The target is alkylated DNA repair dioxygenase AlkB: MTERFVSRHDEPLTSNDLEICQRALDGILARLKVGKDTEEAQRAAAIIIELYRQGVHQDKQLVELAAVARGVGNPD

The starting antibody Fv, numbered sequentially along its heavy (H:) and light (L:) chains, is: VH: QVHLVQSGAEVKKPGASVKVSCKASGYTFTDQIMHWVRQAPGQRLEWMGWILPLLGLTRYSQKFQDRVTITRDTSASTAYMELSSLRSEDTAVYYCALTIVSSDGGRLEIWGQGTMVTVSS VL: DIVMTQSPDSLAVSLGERATINCKSSQNLFYSNRGKNALAWYQQKPGQPPKLLFYWASTRASGVPDRFSGSGSGTDFTLTISSLQAEDVAVYYCHQSNQNPETFGGGTKVEIK

This is the structural model for those sequences.
């Protein structure tokens, strides 16, 4: 008798969730002219996925927030 | 255009492992989630897991969690599925497949040709 | 896991007649982040990989003839072939992507009567 209690915050991402993230990634990479096969793209993708997990599910919001976070996360 | 080409058929004994490759071309490999799906003879399709090649992020079906490993080599535009501790019920055709990011996004739109893995004593 | 149940298991239809394939999921497939049902249909012929027909329940994939239609919502979905052609002889599968693990129906074999 094992019962799995699942809440919205605990649910694993589905492929549909990642599709939204990928569309947002494509948008931000195109805007910033960053190559898809780069460390910058990897960092942007990780930021977008985390924003998605935090409840940001709309493409435009993901792009805008990731652009801001990438700027803060890429001061190097 | 977009092609997925899988490695050739394999014959294995129970307890062995198999590693199936899936080479992608015609798109940027790191852009798309790649799924692995198998089909035993006369049976329904069975989802095994996916990988996001850009990050190496994976998710597996709980049924296979302890035996499957999905990896990729981005420089070779190739994904791999390794299934260990093979049993006769693992005899199946193994497919790689991807969703093409288009206007609406699709489900498994592009499929590899399949790799037959036969497990027999 | 979401169980996908297809009916019938097999279906014999005369050329030019309507074929109707049903798929029922054990849980609602509504994906709120897109406002659509995470349900796809595939056609598979012997010795071939599956071919995508519909996703989001009713969105037609590229190259799929107009005689095919997908409909339904929630837990009940239908694939319809309005005028069966010889080339439509295949096994048809429904597929949910709303919850891991993604799961498929048992298939419906469509044959010419």
């Amino acid at each position: 008798m094992t019962e799995r209690f699942v809440s919205r915050h605990d649910e694993p991402l589905t492929s549909n969730d990642l599709e939204i993230c990928q569309r947002a990634l494509d948008g931000i990479l195109a805007r910033l002219k960053v190559g898809k096969d780069t460390e910058e793209a990897q960092r942007a993708a990780a930021i977008i996925i985390e924003l998605y997990r935090q409840g940001v599910h709309q493409d435009k919001q993901l792009v805008e927030l990731a652009a801001v976070a990438r700027g803060v996360g890429n001061p190097d | 255009q977009v092609h997925l080409v899988q490695s050739g058929a394999e014959v294995k004994k129970p307890g062995a492992s198999v590693k199936v490759s899936c080479k992608a071309s015609g798109y940027t490999f790191t852009d798309q989630i790649m799924h692995w799906v198998r089909q035993a003879p006369g049976q329904r399709l069975e989802w095994m897991g996916w990988i996001l090649p850009l990050l190496g992020l994976t998710r597996y079906s709980q049924k296979f969690q302890d035996r499957v490993t999905i990896t990729r080599d981005t420089s070779a535009s190739t994904a791999y599925m390794e299934l260990s501790s093979l049993r006769s019920e693992d005899t199946a055709v193994y497919y790689c497949a991807l969703t093409i990011v288009s206007s609406d996004g699709g489900r498994l739109e592009i499929w590899g040709q399949g790799t037959m893995v036969t497990v027999s004593s | 896991d979401i169980v996908m149940t297809q009916s019938p298991d097999s279906l014999a239809v005369s050329l030019g007649e309507r074929a109707t394939i049903n798929c029922k999921s054990s849980q609602n497939l509504f994906y709120s982040n897109r406002g659509k049902n995470a349900l796809a249909w595939y056609q598979q012929k012997p010795g071939q990989p599956p071919k995508l027909l519909f996703y989001w329940a009713s969105t037609r994939a590229s190259g799929v003839p107009d005689r095919f239609s997908g409909s339904g919502s929630g837990t009940d979905f239908t694939l319809t072939i309005s005028s069966l052609q010889a080339e439509d002889v295949a096994v048809y599968y429904c597929h949910q992507s709303n919850q891991n693990p993604e799961t498929f129906g048992g298939g419906t074999k469509v044959e010419i009567k």

All structures and binding outcomes here are computed predictions, not laboratory measurements.

## Candidate 1: H:R107D/L:Q99R

In the starting design, which is the first parent, H:R107 forms a salt bridge with target E19 and a hydrogen bond with target N16, while L:Q99 only grazes target T14. Built from this parent, the H:R107D/L:Q99R variant is predicted to be a far weaker binder, and the parent is kept.

No reliable pose emerges. An aspartate facing target E19 would turn attraction into repulsion, but its effect cannot be separated from that of the new arginine.

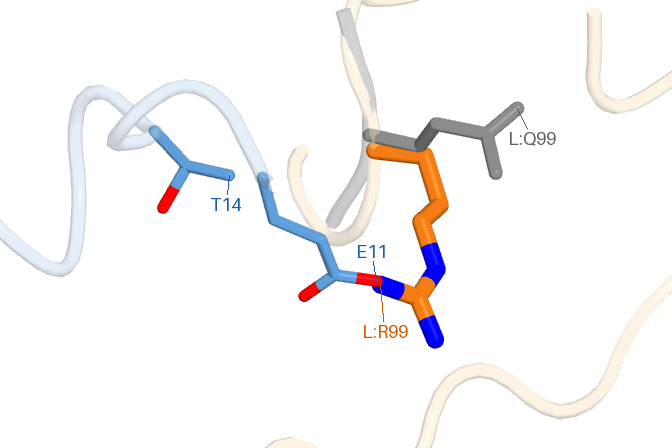
L:Q99R near target E11 and T14, with the old side chain gray, the new one orange and the target residues blue. The close-ups each come from a single predicted structure, whose polar contacts are dashed; the text goes by what most predictions agree on, which may be fewer bonds.

## Candidate 2: L:Y31W

L:Y31, in CDR-L1, lies against target N16, D17 and I20. It hydrogen bonds to the backbone of the first two and to the side chains of target D17 and Y52. Grafting L:Y31W onto the parent greatly loosens its predicted grip, so the tyrosine stays.

The variant's contacts are uncertain. Tryptophan is still aromatic, but it is larger and lacks the hydroxyl, so it probably cannot fit the same polar network.

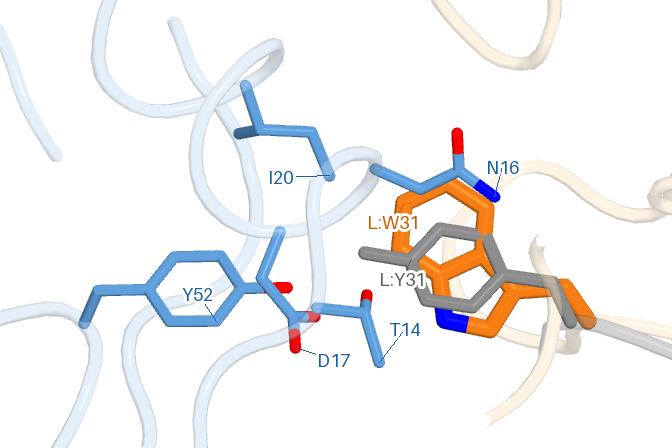
L:Y31W among target T14, N16, D17, I20 and Y52.

## Candidate 3: H:L57W

H:L57, in CDR-H2, just reaches target I49. Following H:L57W, the antibody is expected to bind far more weakly, and the change is dropped.

The variant cannot be placed with confidence. A light contact need not mean spare room, and the bulky indole may crowd the target helix or the antibody's own loop.

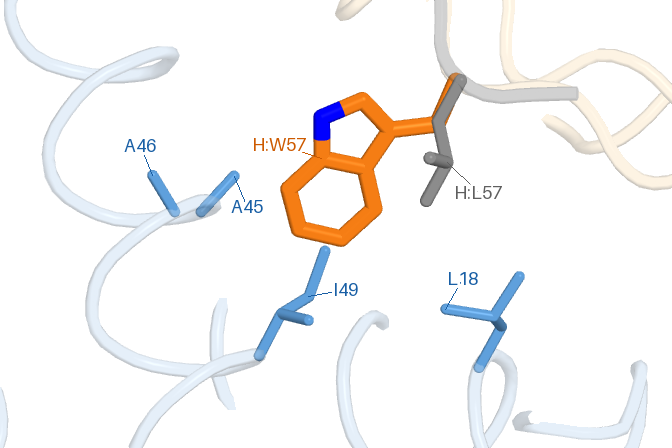
H:L57W laid onto the parent's pose, near target L18, A45, A46 and I49.

## Candidate 4: H:T30G/H:S103E/H:R107Y

H:T30 brushes target K36 and D37, the backbone of H:S103 hydrogen bonds to target R23, and H:R107 engages target N16 and E19. If H:T30G/H:S103E/H:R107Y is introduced, the prediction is impaired binding, so the parent stands.

With no dependable pose, the cause remains open. Tyrosine removes a positive charge beside target E19, glutamate adds a negative one to the same loop, and glycine may make CDR-H1 more flexible.

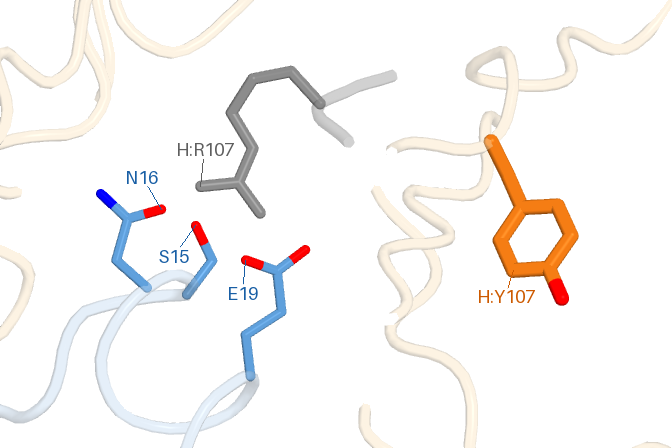
H:R107Y laid onto the parent's pose, near target S15, N16 and E19.

## Candidate 5: H:S102R

H:S102, in CDR-H3, makes only glancing contact with target R23. Assuming the antibody acquires H:S102R, the complex is predicted to be more stable, and this candidate becomes the parent.

The arginine finds no lasting partner, but its neighbor H:V101 now rests against target R23. The benefit may be indirect, arising from a shift in the loop or from longer-range attraction to the target's acidic residues.

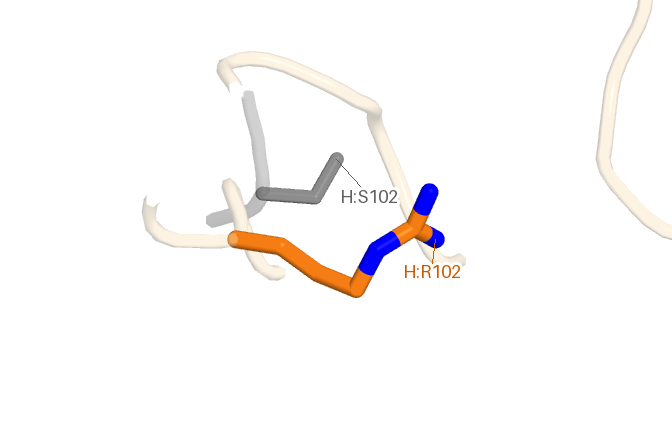
H:S102R, with no target residue close enough to be drawn.

## Candidate 6: H:L55F/L:Y31F/L:S97L

H:L55 sits against target Q42 and A45. L:Y31 has hydrogen bonds that include target D17 and Y52, and L:S97 bonds to target N16 through both backbone and side chain. The H:L55F/L:Y31F/L:S97L variant is computed to be a much weaker binder than the parent and is set aside.

Its binding mode is unresolved. Phenylalanine at L:31 lacks the tyrosine hydroxyl, while the other two changes add bulk at existing contacts. Any of the three could be responsible.

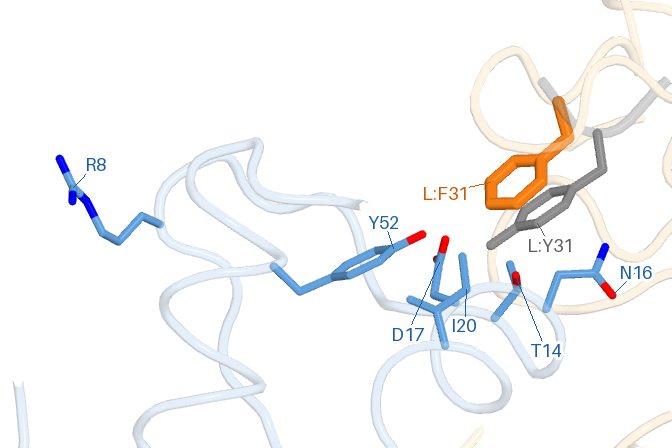
L:Y31F with target R8, T14, N16, D17, I20 and Y52.

## Candidate 7: H:L54I/L:W56R

H:L54 touches target Q42, and L:W56, in CDR-L2, lies against target N16. Adding H:L54I/L:W56R sharply weakens the modelled hold on the target, and the parent is retained.

No trustworthy contacts can be read. Replacing a broad aromatic face with a flexible, charged chain is more drastic than exchanging leucine for its isomer, so L:W56R is the likelier cause, although this pair does not isolate it.

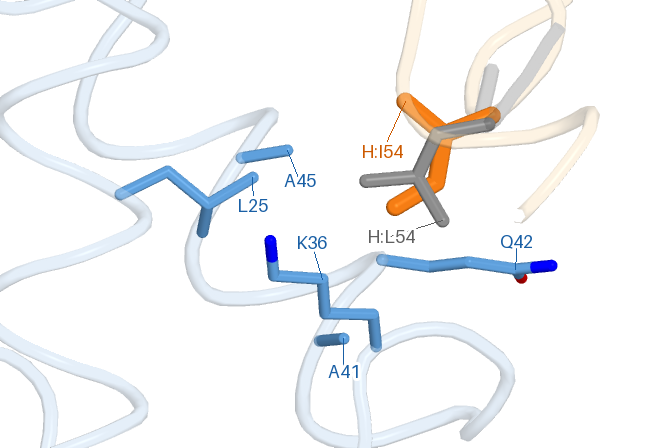
H:L54I near target L25, K36, A41, Q42 and A45.

## Candidate 8: H:H35Q/H:L54N/H:L57Y

H:H35 and H:L57 skim target S15 and I49, respectively, while H:L54 leans on target Q42. Following H:H35Q/H:L54N/H:L57Y, predicted binding is far weaker, and none of the changes is kept.

The pose is again uncertain. Asparagine puts a polar group beside a largely nonpolar patch, and tyrosine at H:57 may be too bulky, as suspected for tryptophan. A contribution from H:H35Q cannot be excluded.

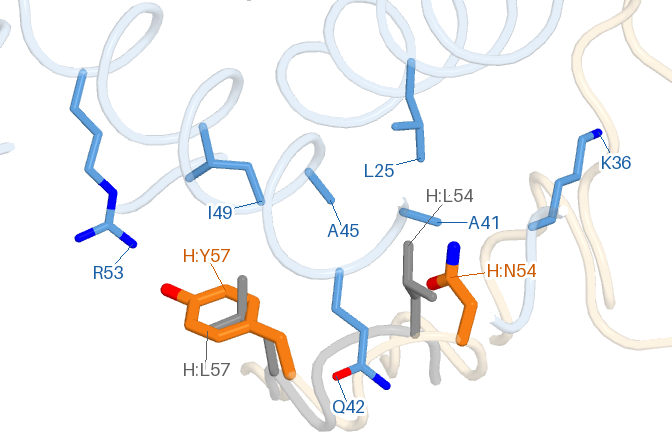
H:L54N and H:L57Y laid onto the parent's pose, near target residues including L25, Q42, A45, I49 and R53.

## Candidate 9: H:L54I/H:G106S

In the current parent, H:L54 contacts target Q42, and H:G106, in CDR-H3, has no persistent partner on the target. If H:L54I/H:G106S is introduced, the computed verdict is improved binding. Both changes pass into the new parent.

H:I54 now meets target A41 and A45 as well as Q42, and neighboring H:L55 gains target A46. The branched isoleucine plausibly fits better against this alanine-rich helix face. H:S106 makes no steady contact but could influence its loop, so the credit cannot be assigned to one change. The result also strengthens the suspicion against L:W56R in candidate 7.

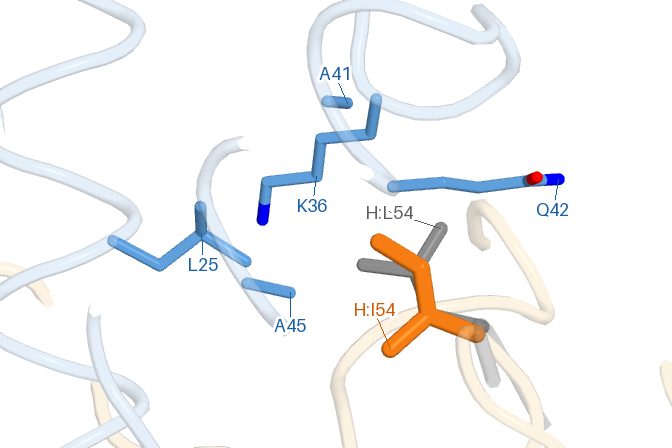
H:L54I beside target L25, K36, A41, Q42 and A45.

## Candidate 10: H:W50V/H:R59W/L:N33R

H:W50 covers target L13 and L18, and H:R59 touches target P12. L:N33 hydrogen bonds to target Y52 and H57 and rests against that histidine. With H:W50V/H:R59W/L:N33R acquired, the complex is expected to be more stable, and all three changes are carried forward.

The smaller H:V50 keeps target L18, while H:W59 spreads over target P12, L13 and L18, in effect relocating the aromatic ring on this hydrophobic patch. L:R33 preserves the asparagine's contacts and adds a salt bridge with target D17. Either the repacking or the new charge pair could explain the gain.

Elsewhere, the H:T30 backbone gains a hydrogen bond to target Q22, H:I33 reaches target E19, and H:L52 meets target I49. Target E19 loses its contact with H:V101 and its salt bridge with H:R107, so that bridge appears dispensable here.

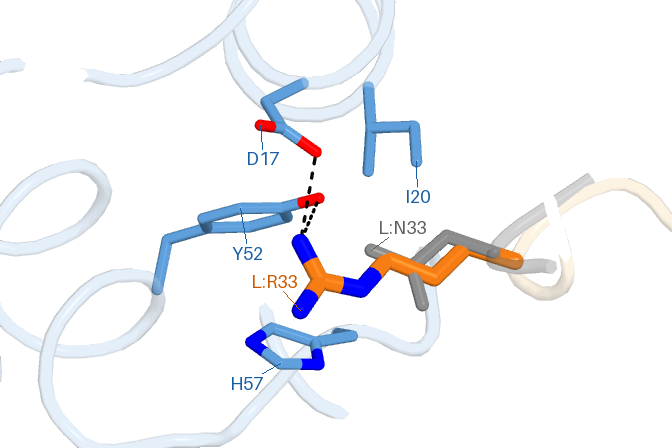
L:N33R with target D17, I20, Y52 and H57.

## Candidate 11: L:S97A

L:S97, in CDR-L3, hydrogen bonds to target N16 through its backbone and its hydroxyl. Built from the parent, the L:S97A variant is predicted to bind about equally well, so the parent remains.

Alanine keeps the backbone bond, which suggests that the hydroxyl adds little. If leucine at this position contributes to the outcome of candidate 6, its size is the more likely reason.

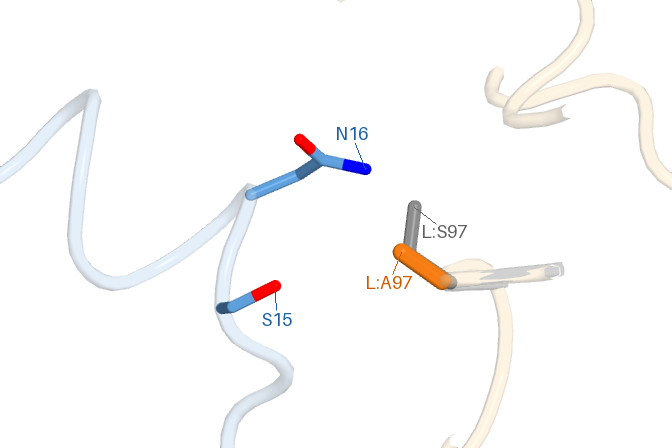
L:S97A beside target S15 and N16.

## Candidate 12: H:W59R/L:R34S

H:W59 lies over target P12, L13 and L18, while L:R34 touches target I20 and forms a salt bridge with target D59. Grafting H:W59R/L:R34S onto the parent leaves its predicted grip essentially unchanged, and the pair is not adopted.

The restored H:R59 sits near the like charge of target R53, and L:S34 has no regular partner. H:L57 gains target I49, but H:I33 loses target E19 and H:V50 loses target L18. These contacts do not explain the neutral outcome. It hints that H:W59 is not the main source of the gain in candidate 10.

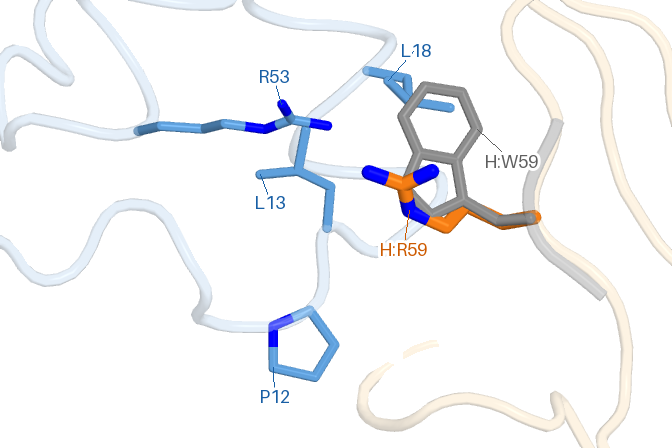
H:W59R near target P12, L13, L18 and R53.

## Candidate 13: H:T99L/H:V101I

Neither H:T99 nor H:V101, both in CDR-H3, has a consistent target contact in this parent. Following H:T99L/H:V101I, the antibody is predicted to bind more weakly, and the parent is kept.

H:I101 reaches target E19, H:L99 remains without a steady partner, and the H:T30 backbone loses its bond to target Q22. The larger side chains may displace neighboring loops, costing more than the added contact supplies.

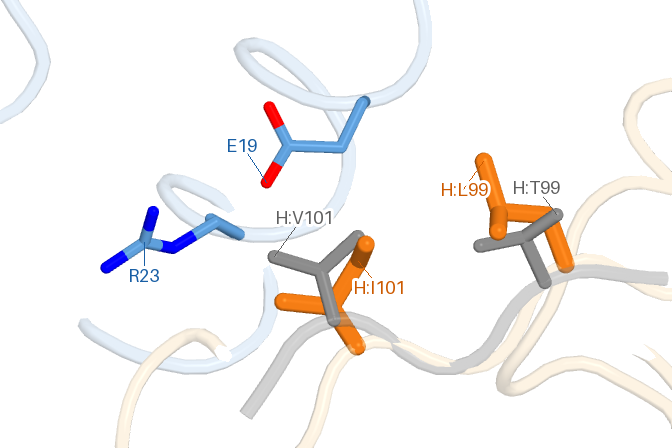
H:V101I and H:T99L with target E19 and R23.

## Candidate 14: H:Q32A/L:N100L/L:E102R

H:Q32 grazes target Q22. In CDR-L3, L:N100 hydrogen bonds to the backbone of target L13, and L:E102 to target S15. If H:Q32A/L:N100L/L:E102R is introduced, the prediction is severely impaired binding, so the changes are discarded.

No convincing pose results. Leucine cannot replace the asparagine's side-chain hydrogen bond, and arginine turns a negative acceptor into a positive donor. The light-chain changes are therefore plausible causes, though neither is tested alone.

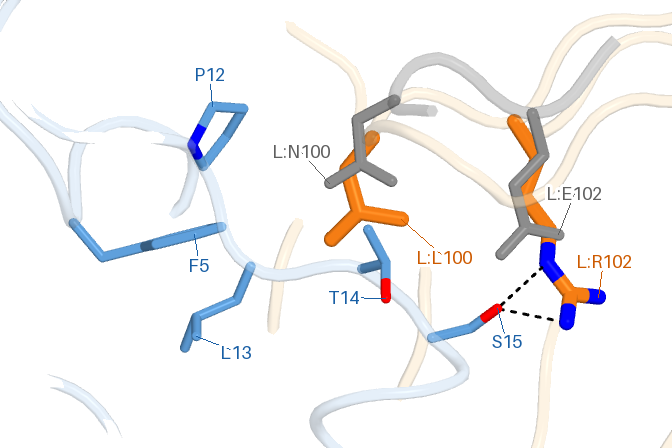
L:N100L and L:E102R near target F5, P12, L13, T14 and S15.

## Candidate 15: L:Y31D

L:Y31 lies against target N16 and I20 and hydrogen bonds to target D17 and Y52. Assuming the antibody acquires L:Y31D, the modelled complex is far less stable, and the parent stands.

L:D31 scarcely reaches target N16, and L:R34 loses its salt bridge with target D59. Aspartate is probably too short to replace the ring and may be repelled by target D17. Together with the tryptophan result, this points to a need for tyrosine's particular shape and hydrogen bonding.

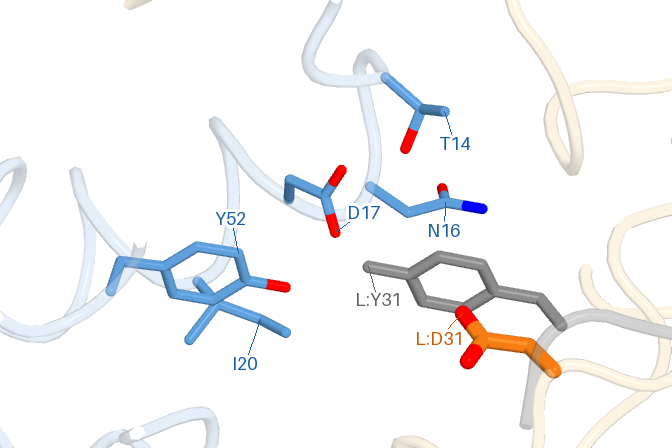
L:Y31D among target T14, N16, D17, I20 and Y52.

## The resulting design

The best design is candidate 10, which carries H:W50V/H:L54I/H:R59W/H:S102R/H:G106S/L:N33R. It has a confidently modelled interface and is predicted to bind far better than the starting antibody.

Its sequence is: VH: QVHLVQSGAEVKKPGASVKVSCKASGYTFTDQIMHWVRQAPGQRLEWMGVILPILGLTWYSQKFQDRVTITRDTSASTAYMELSSLRSEDTAVYYCALTIVRSDGSRLEIWGQGTMVTVSS VL: DIVMTQSPDSLAVSLGERATINCKSSQNLFYSRRGKNALAWYQQKPGQPPKLLFYWASTRASGVPDRFSGSGSGTDFTLTISSLQAEDVAVYYCHQSNQNPETFGGGTKVEIK

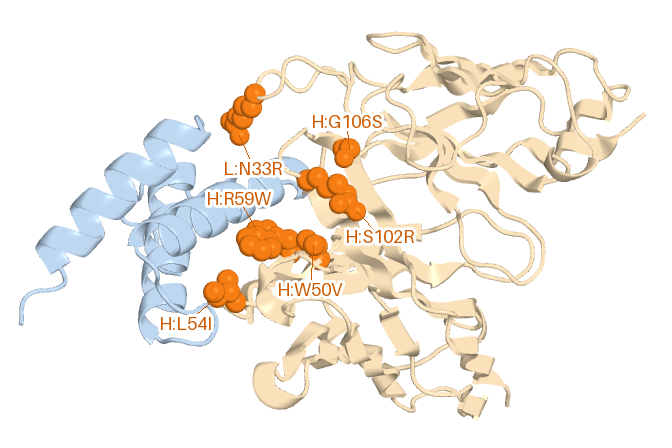
The whole final complex, with the target pale blue, the antibody pale orange and the side chains that differ from the start as orange spheres.

## What the target asks of a binder

The predictions favor a closely fitted polar network around target S15, N16, D17 and Y52. Tyrosine at L:31 has the clearest support. Arginine at L:33 complements target D17, while L:W56, L:N100 and L:E102 appear worth preserving, although the evidence for all four comes from combined changes. At L:97, a small residue that keeps the backbone bond appears sufficient.

On the heavy chain, the predictions favor medium-sized aliphatic residues, H:I54 and H:L55, against the target helix around Q42 and A45. Arginine is favored at H:102 despite having no steady contact. H:V50 and H:W59 cover the hydrophobic patch at target L18, although H:W59 and L:R34 can be replaced together at little predicted cost.

The computed outcomes argue against replacing L:Y31 or placing a large aromatic at H:57. More tentatively, they discourage extra bulk at H:99, H:101 or L:97, a polar residue at H:54, aspartate or tyrosine at H:107, and the loss of the CDR-L3 hydrogen bonds to target L13 and S15.